# Designing a minibinder for a DUF3240 domain-containing protein

The target is a DUF3240 domain-containing protein from Xanthomonadales.

Target sequence: MKHVNLLMASVPEETMATLAAKIFPLLGVASYEERFGSHYVEERYFLGETDQVEVKVMLSDDQDHSDRPFWVRISARGNGMDLGDELIEKLVRERLLPSGLRVARIDKFGQVGERRSDY

Starting binder sequence: SLIKELRYLIEKMRIYVQNKITDDAKMFETVEKLHDFLKEHGKKYLSDKNYKKVSILYKKIKNGEDVLESQELLLDLALEVFKKMVAEEKANQ

Predicted starting complex, target first:
């Protein structure tokens, strides 16, 4: 497993930038930066890395999951940690849910066999 | 609406680009729908050069040739058409 897709909702005032300021500390990522690219909603995203993981914070316009407009993707780096289900479940339950975020995990995002699991 | 249809296809293409999905039946189905959309509706909004690329990029993706790059370039064409369709709609209000 090389990456995990999380879709999230928050309070109406939440923006991609304010969400990024919450997400990176909650996931143990000390620093992050705003990046720009034409293939992203609003043509921007936020990227932070550790030795073991890369975290992107984005917007999603996916109509199939319109109730969760924030997209956080966690990827394992190089020969780093395997992003196993136990680790991800722990991060969501112990860090993300207590912060007030509503979280769904999307397996096989956009593919045959796509599965959404709401927390 | 045509704009809503294209938006849906663009959103799916973003997923495939971001997650590097190169061999999946739903991805191929989305690419085919986007190709057909751009062939039918995109000529008005694209230069002749860019319009000719639509079929080339689709064929590359179908044949497994430079799929990641071809998906990105096809998404670029879709975004160009989308932005122009939205601008045209606003101008007509």
């Amino acid at each position: 497993m090389k990456h995990v897709n999380l879709l999230m909702a928050s309070v109406p005032e939440e923006t991609m930038a304010t969400l990024a300021a919450k997400i990176f500390p909650l996931l143990g990522v000390a620093s992050y930066e705003e990046r720009f690219g034409s293939h992203y909603v609003e043509e921007r995203y936020f990227l932070g890395e550790t030795d073991q993981v890369e975290v992107k914070v984005m917007l999603s316009d996916d109509q199939d999951h319109s109730d969760r407009p924030f997209w956080v993707r966690i990827s394992a780096r190089g020969n780093g940690m395997d992003l196993g289900d136990e680790l991800i479940e722990k991060l969501v339950r112990e860090r993300l849910l207590p912060s007030g975020l509503r979280v769904a995990r999307i397996d096989k995002f956009g593919q045959v066999g796509e599965r959404r699991s709401d927390y | 609406s045509l704009i809503k249809e294209l938006r849906y296809l663009i959103e799916k293409m973003r997923i495939y680009v971001q997650n590097k999905i190169t061999d999946d039946a739903k991805m191929f189905e989305t690419v085919e729908k986007l190709h057909d959309f751009l062939k039918e509706h995109g000529k008005k909004y694209l230069s002749d050069k860019n319009y000719k690329k639509v079929s080339i990029l689709y064929k590359k993706i179908k044949n497994g040739e430079d799929v990641l790059e071809s998906q990105e370039l096809l998404l670029d064409l879709a975004l160009e058409v989308f932005k122009k369709m939205v601008a045209e709609e606003k101008a007509n209000q």

All structures here are computer models, and every effect on binding is predicted from them rather than measured.

## The binder's loop and neighboring helices

Each design is compared with the reference, the best binder so far, which is initially the starting sequence. Binder loop residue D24 rests against target Q111 and hydrogen-bonds to the backbone of target V112. What does D24N do?

Result: It is predicted to diminish binding sharply, and the reference stands. The binder cannot be placed reliably. Asparagine is nearly the same shape as aspartate, so the charge may matter, perhaps because a carboxylate accepts backbone hydrogen bonds well.

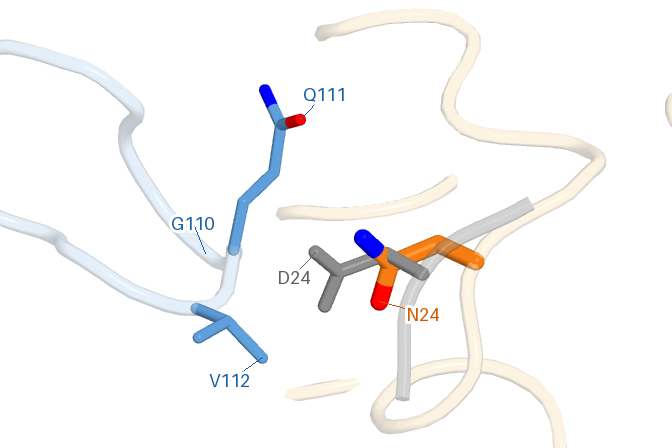
D24N beside target G110, Q111 and V112, with the old side chain gray, the new one orange and the target's residues blue. These views use one predicted model apiece and draw its polar contacts as dashes; some don't hold up in repeat predictions, and the text doesn't count them.

On binder helix 1, Q18 hydrogen-bonds to target Y40 and K56, contacts M58 and W71, and bonds through its backbone to R73. On helix 4, E72 lies against target H39 and forms a backbone hydrogen bond with it. How does Q18H/E72K fare?

Result: Predicted binding is greatly diminished, with no dependable pose, so neither substitution is kept. Reversing the charge beside target H39 could be responsible, but this design cannot separate the two changes.

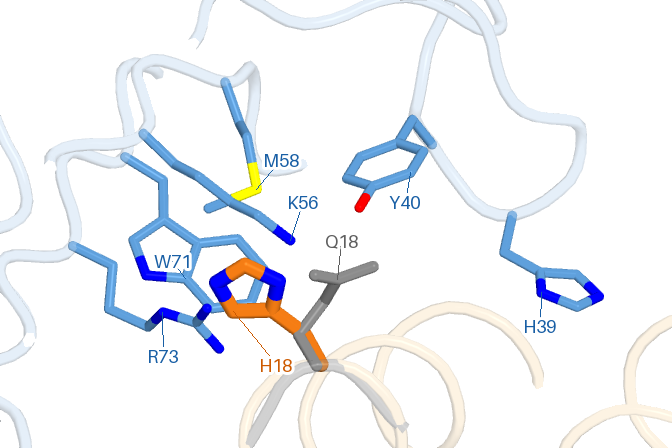
Q18H laid onto the reference pose, near target Y40, K56, M58 and W71.

A25, on binder helix 2, only grazes target V112. What happens with the bulkier A25I?

Result: Binding is predicted to stay about the same, and alanine remains. Isoleucine also just brushes V112, while binder Y8 loses contact with target Q63. The position probably lies too near the edge for extra bulk to help.

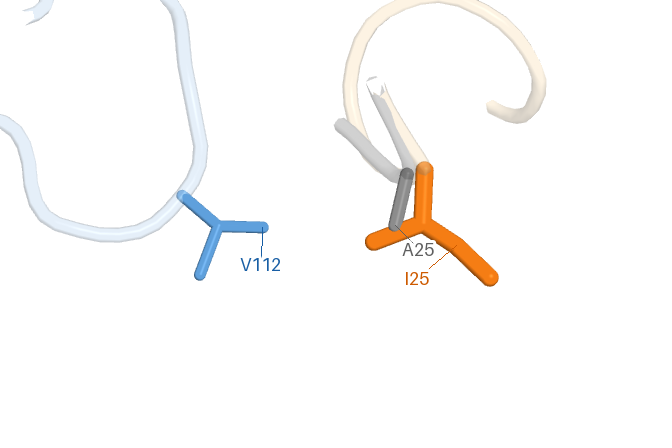
A25I next to target V112.

Q18N/D24E shortens the binder side chain that meets target Y40, K56, M58 and W71, and lengthens the one that meets Q111 and V112. What follows from changing their reach?

Result: The pair is predicted to diminish binding severely and is dropped. Binder N18 keeps its hydrogen bonds but no longer reaches target M58, and E24 loses the bond to the V112 backbone. Either loss could matter, even though binder D76 gains a hydrogen bond to target S38.

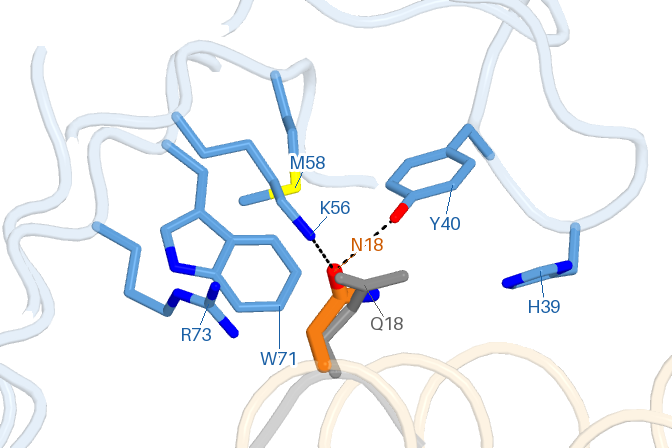
Q18N among target Y40, K56, M58 and W71.

## Helices 1 and 4 against the target's loops

Binder E11 sits against the similarly charged target D61 and D62, hydrogen-bonding to the D62 backbone. One turn along, I15 touches target F109. What is the effect of E11D/I15W?

Result: A steep drop in binding is predicted, and the reference is unchanged. No trustworthy pose emerges. Aspartate may retain the repulsion while losing reach, and tryptophan may be too large for the space beside F109.

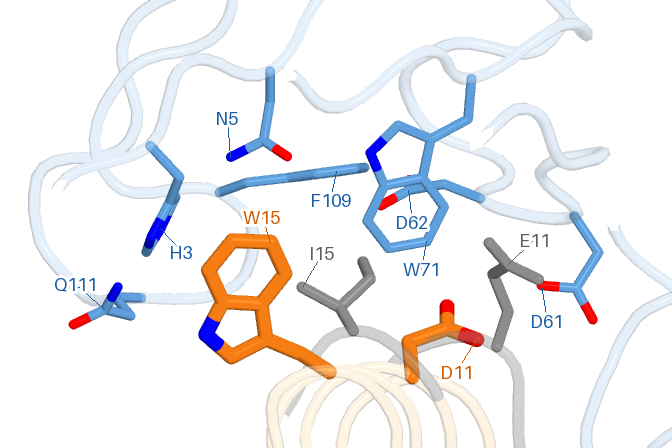
E11D/I15W with target D61, D62, W71 and F109.

Binder K12 forms salt bridges with target D62 and D64, while binder E72 contacts target H39. Where does K12E/E72W lead?

Result: This design is predicted to diminish binding greatly and is set aside. Its placement is uncertain, but a glutamate facing the target's aspartates would be expected to turn attraction into repulsion. The tryptophan's share is unknown.

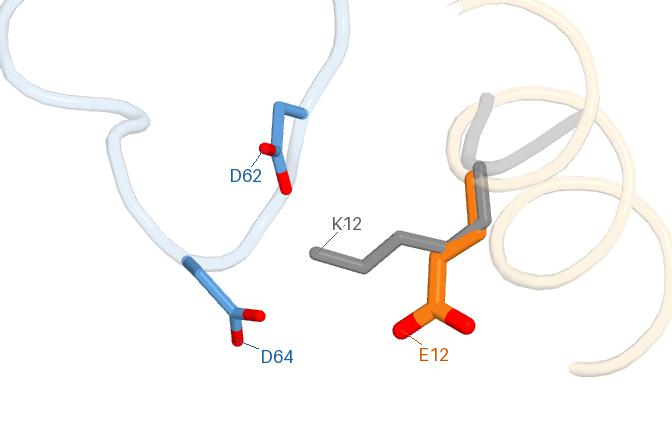
K12E overlaid on the reference pose, facing target D62 and D64.

Binder D76, on helix 4, touches and hydrogen-bonds to target H39, and Q18 lies against target Y40, M58 and W71. What if both are shortened, as in Q18N/D76S?

Result: Predicted binding falls a long way, so both original residues stay. The model finds no convincing arrangement. Shorter side chains may fall short of their partners, though neither substitution can be blamed alone.

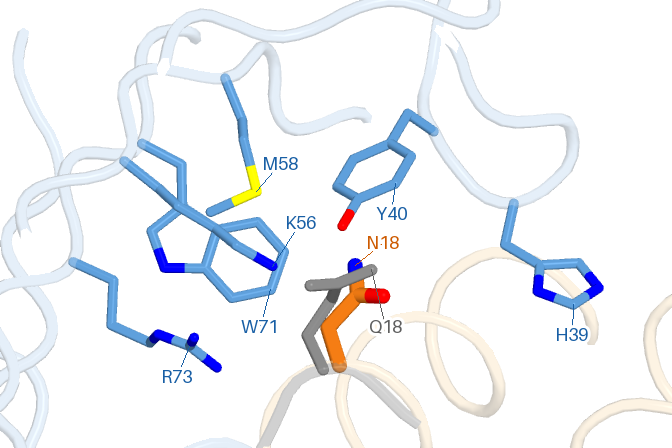
Q18N superimposed on the reference pose, with target H39, Y40, M58 and W71.

E11H/N19Y places rings where binder E11 meets target D61 and D62 and where binder N19 hydrogen-bonds to target H3. How does the interface respond?

Result: Binding is predicted to be much diminished, and the pair is discarded. New contacts do form: binder H11 reaches target S60 and W71, and Y19 touches W71 and R73 and hydrogen-bonds to N5. However, binder Q18 loses target K56, M58 and W71. The rings may gain their contacts by displacing a well-seated neighbor.

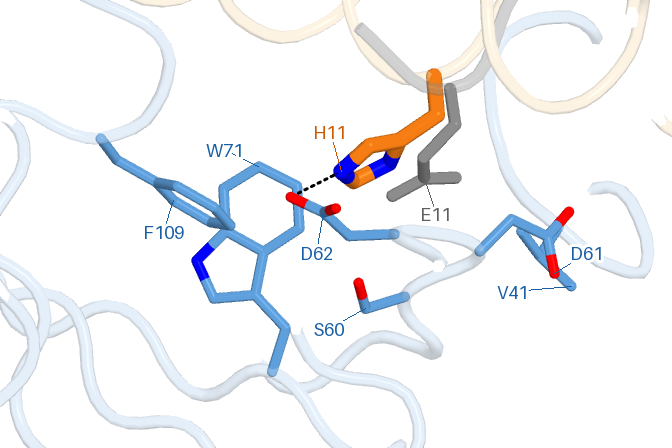
E11H near target S60, D61, D62 and W71.

## The loop by Q111 and the face by D61

Binder D24 lies against target Q111 and bonds to the V112 backbone. What does a small hydroxyl side chain do here, in D24S?

Result: The substitution is predicted to diminish binding heavily, leaving no reliable pose, and aspartate stays. Together with D24N, this suggests that being small and polar is not enough.

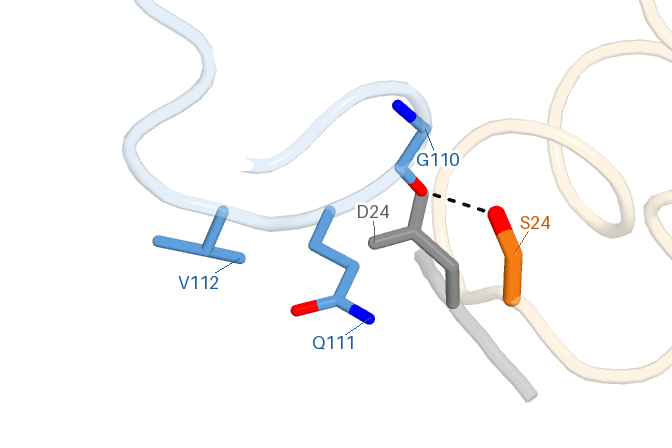
D24S alongside target G110, Q111 and V112.

Binder R14 lies along target H39, Y40 and V41 and hydrogen-bonds to the H39 backbone. What comes of E11D/R14Y, which also shortens the acid beside target D61 and D62?

Result: A large loss of binding is predicted, and the reference holds. The pose is unresolved. Tyrosine may be unable to reproduce arginine's hydrogen bond, and it removes a positive charge near an acidic loop, but E11D could also contribute.

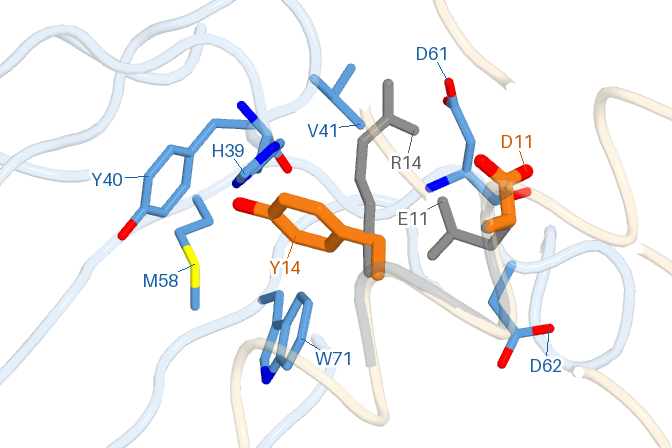
E11D/R14Y placed on the reference pose, with target H39, Y40, V41, D61 and D62.

Binder E11 and K12 both face the target's acidic loop, E11 at D61 and D62, and K12 at D62 and D64. What does E11D/K12E do?

Result: It is predicted to diminish binding drastically and is not kept. The binder has no clear position, plausibly because adjacent acids now confront the target's aspartates without lysine's compensating charge.

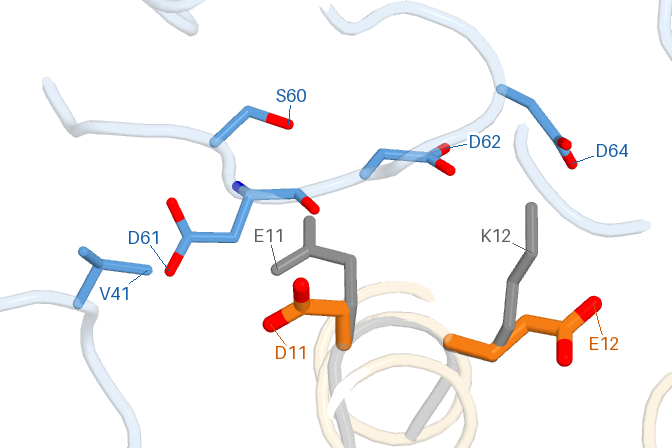
E11D/K12E mapped onto the reference pose, opposite target D61, D62 and D64.

## Around target H39

Binder R7, on helix 1, only skims target Q63, whereas Q18 engages target Y40, K56, M58, W71 and R73. How does R7K/Q18H compare with the reference?

Result: The pair is predicted to boost binding and becomes the new reference. Binder K7 remains peripheral. H18 gives up target K56 and M58, but lies against H39, Y40 and W71 and hydrogen-bonds to the H39 backbone. A flat, polar ring may suit these aromatic neighbors, although its effect is not isolated from R7K. Histidine is evidently acceptable here, which points toward E72K as the trouble in Q18H/E72K.

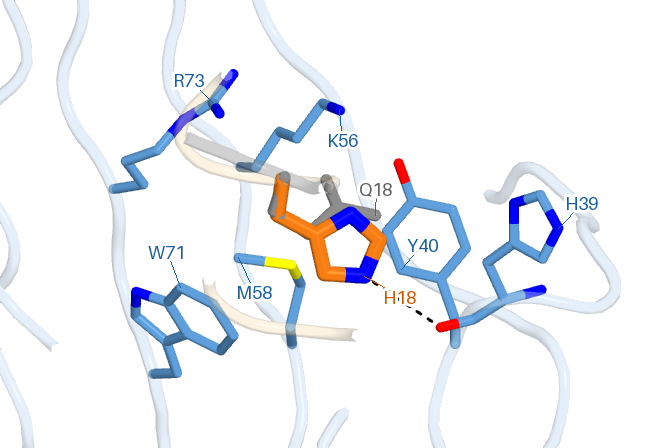
Q18H among target H39, Y40, W71 and R73.

L75, on binder helix 4, rests against target H39. What changes when L75F makes it aromatic?

Result: Predicted binding gets a boost, and F75 joins K7 and H18 in the reference. Phenylalanine still contacts H39, and its broad ring may cover the histidine better. Elsewhere, binder N19 gains a hydrogen bond to target R73, while binder E72 loses its backbone bond to H39 and D76 loses its bond to S38.

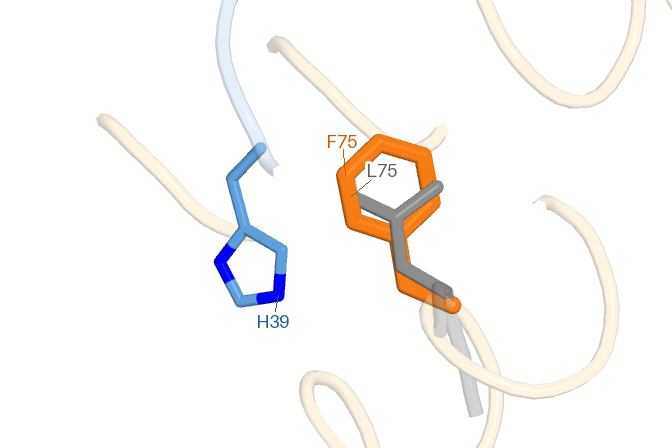
L75F against target H39.

## The D61 and Q111 loops

In the current reference, binder E11 contacts target D61, hydrogen-bonds to Q63 and remains near the negative charges of D61 and D62. T30, on helix 2, has no lasting target contact. What does E11Q/T30I bring?

Result: This design is predicted to boost binding, and both substitutions are carried forward. Binder Q11 touches target D61 and Q63 and hydrogen-bonds to the D61 backbone, while I30 stays out of contact. Removing repulsion without shortening the side chain is a likely explanation, though an indirect effect of T30I is possible.

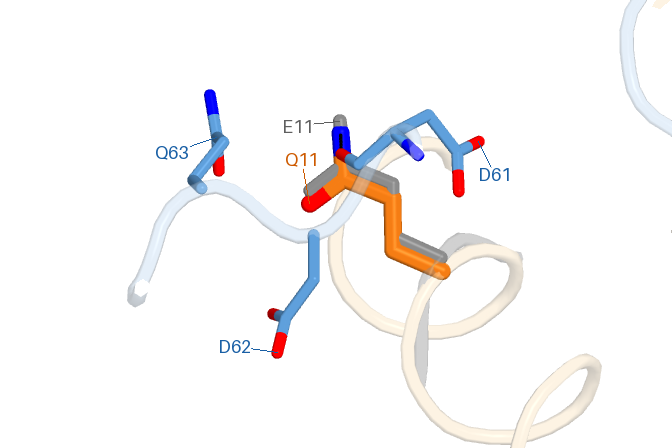
E11Q beside target D61, D62 and Q63.

Binder I15 now contacts target F109 and G110, and D24 still meets target Q111 and the V112 backbone. How do the longer side chains of I15M/D24E fare?

Result: They are predicted to diminish binding sharply and are not adopted. Both new residues keep the same partners, including the hydrogen bond to V112, so the contacts do not explain the loss. Greater flexibility might carry a cost.

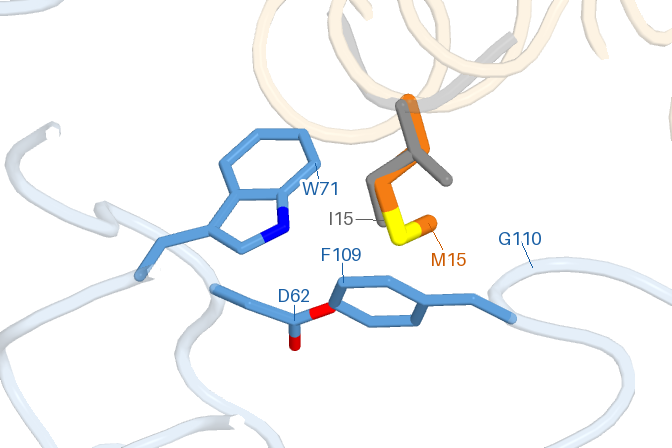
I15M near target F109 and G110.

Binder Q11 touches target D61 and Q63 and bonds to the D61 backbone, while L79, on helix 4, lightly brushes target S38 and H39. What is the outcome of Q11R/L79A?

Result: Binding is predicted to diminish, so Q11 and L79 remain. Binder R11 keeps the backbone bond and adds one to target Q63, but forms no salt bridge despite the nearby acids. A79 loses touch with the target. The arginine's charge may bring little, or the missing leucine may outweigh any gain.

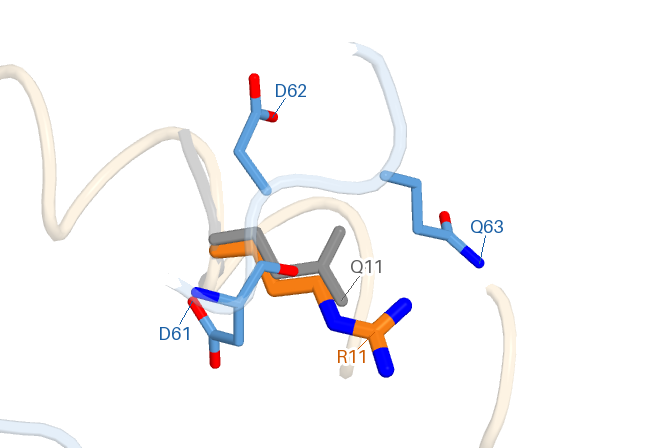
Q11R with target D61, D62 and Q63.

Binder D24 contacts target Q111 and hydrogen-bonds to the V112 backbone. What happens with D24L, similarly branched but nonpolar?

Result: Predicted binding is greatly diminished, and the reference is retained. Leucine still touches Q111 but cannot make the hydrogen bond, which probably accounts for some of the loss.

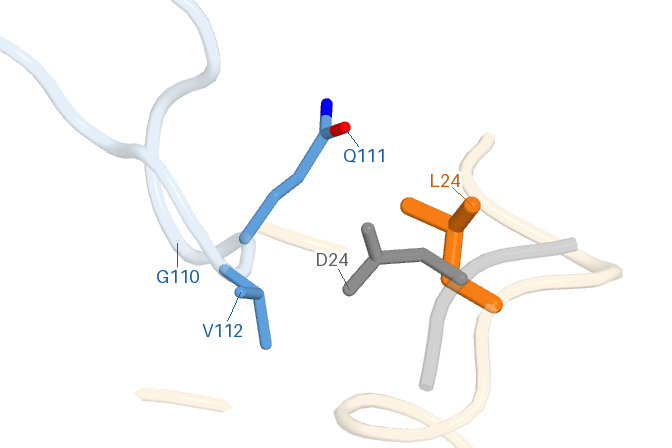
D24L beside target G110, Q111 and V112.

## What this target wants from a binder

The best design is R7K/E11Q/Q18H/T30I/L75F. It has a confidently modelled interface and is predicted to bind far better than the starting binder.

Final binder sequence: SLIKELKYLIQKMRIYVHNKITDDAKMFEIVEKLHDFLKEHGKKYLSDKNYKKVSILYKKIKNGEDVLESQELLFDLALEVFKKMVAEEKANQ

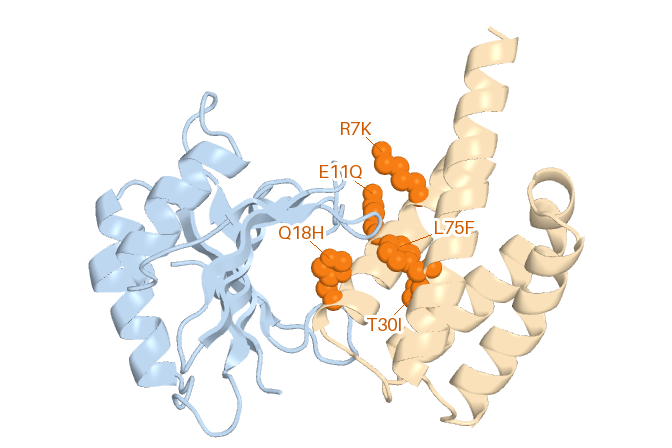
The final complex, with the target pale blue, the binder pale orange and the side chains that differ from the start as orange spheres.

Opposite the target's acidic D61–D64 loop, the predictions favor neutral glutamine at binder position 11, with K12 and R14 supplying salt bridges. Designs with aspartate at 11 or glutamate at 12 all fare poorly, though each carries a second change.

Around target H39, Y40 and W71, the predictions favor histidine at binder position 18 and phenylalanine at 75, with only the latter tested alone. E72 and D76 flank target H39 and are best retained, as is K83, which pairs with target E43.

Along target F109–V112, binder I15, Y16, I21, K26 and D24 carry the interface. The clearest predicted preference is for aspartate at 24, whose particular length and charge seem to suit the V112 backbone: every design replacing it fares far worse. Large rings at binder positions 14, 15, 19 and 72 also appear only in unfavorable pairs and call for caution, while added bulk at peripheral position 25 makes little predicted difference.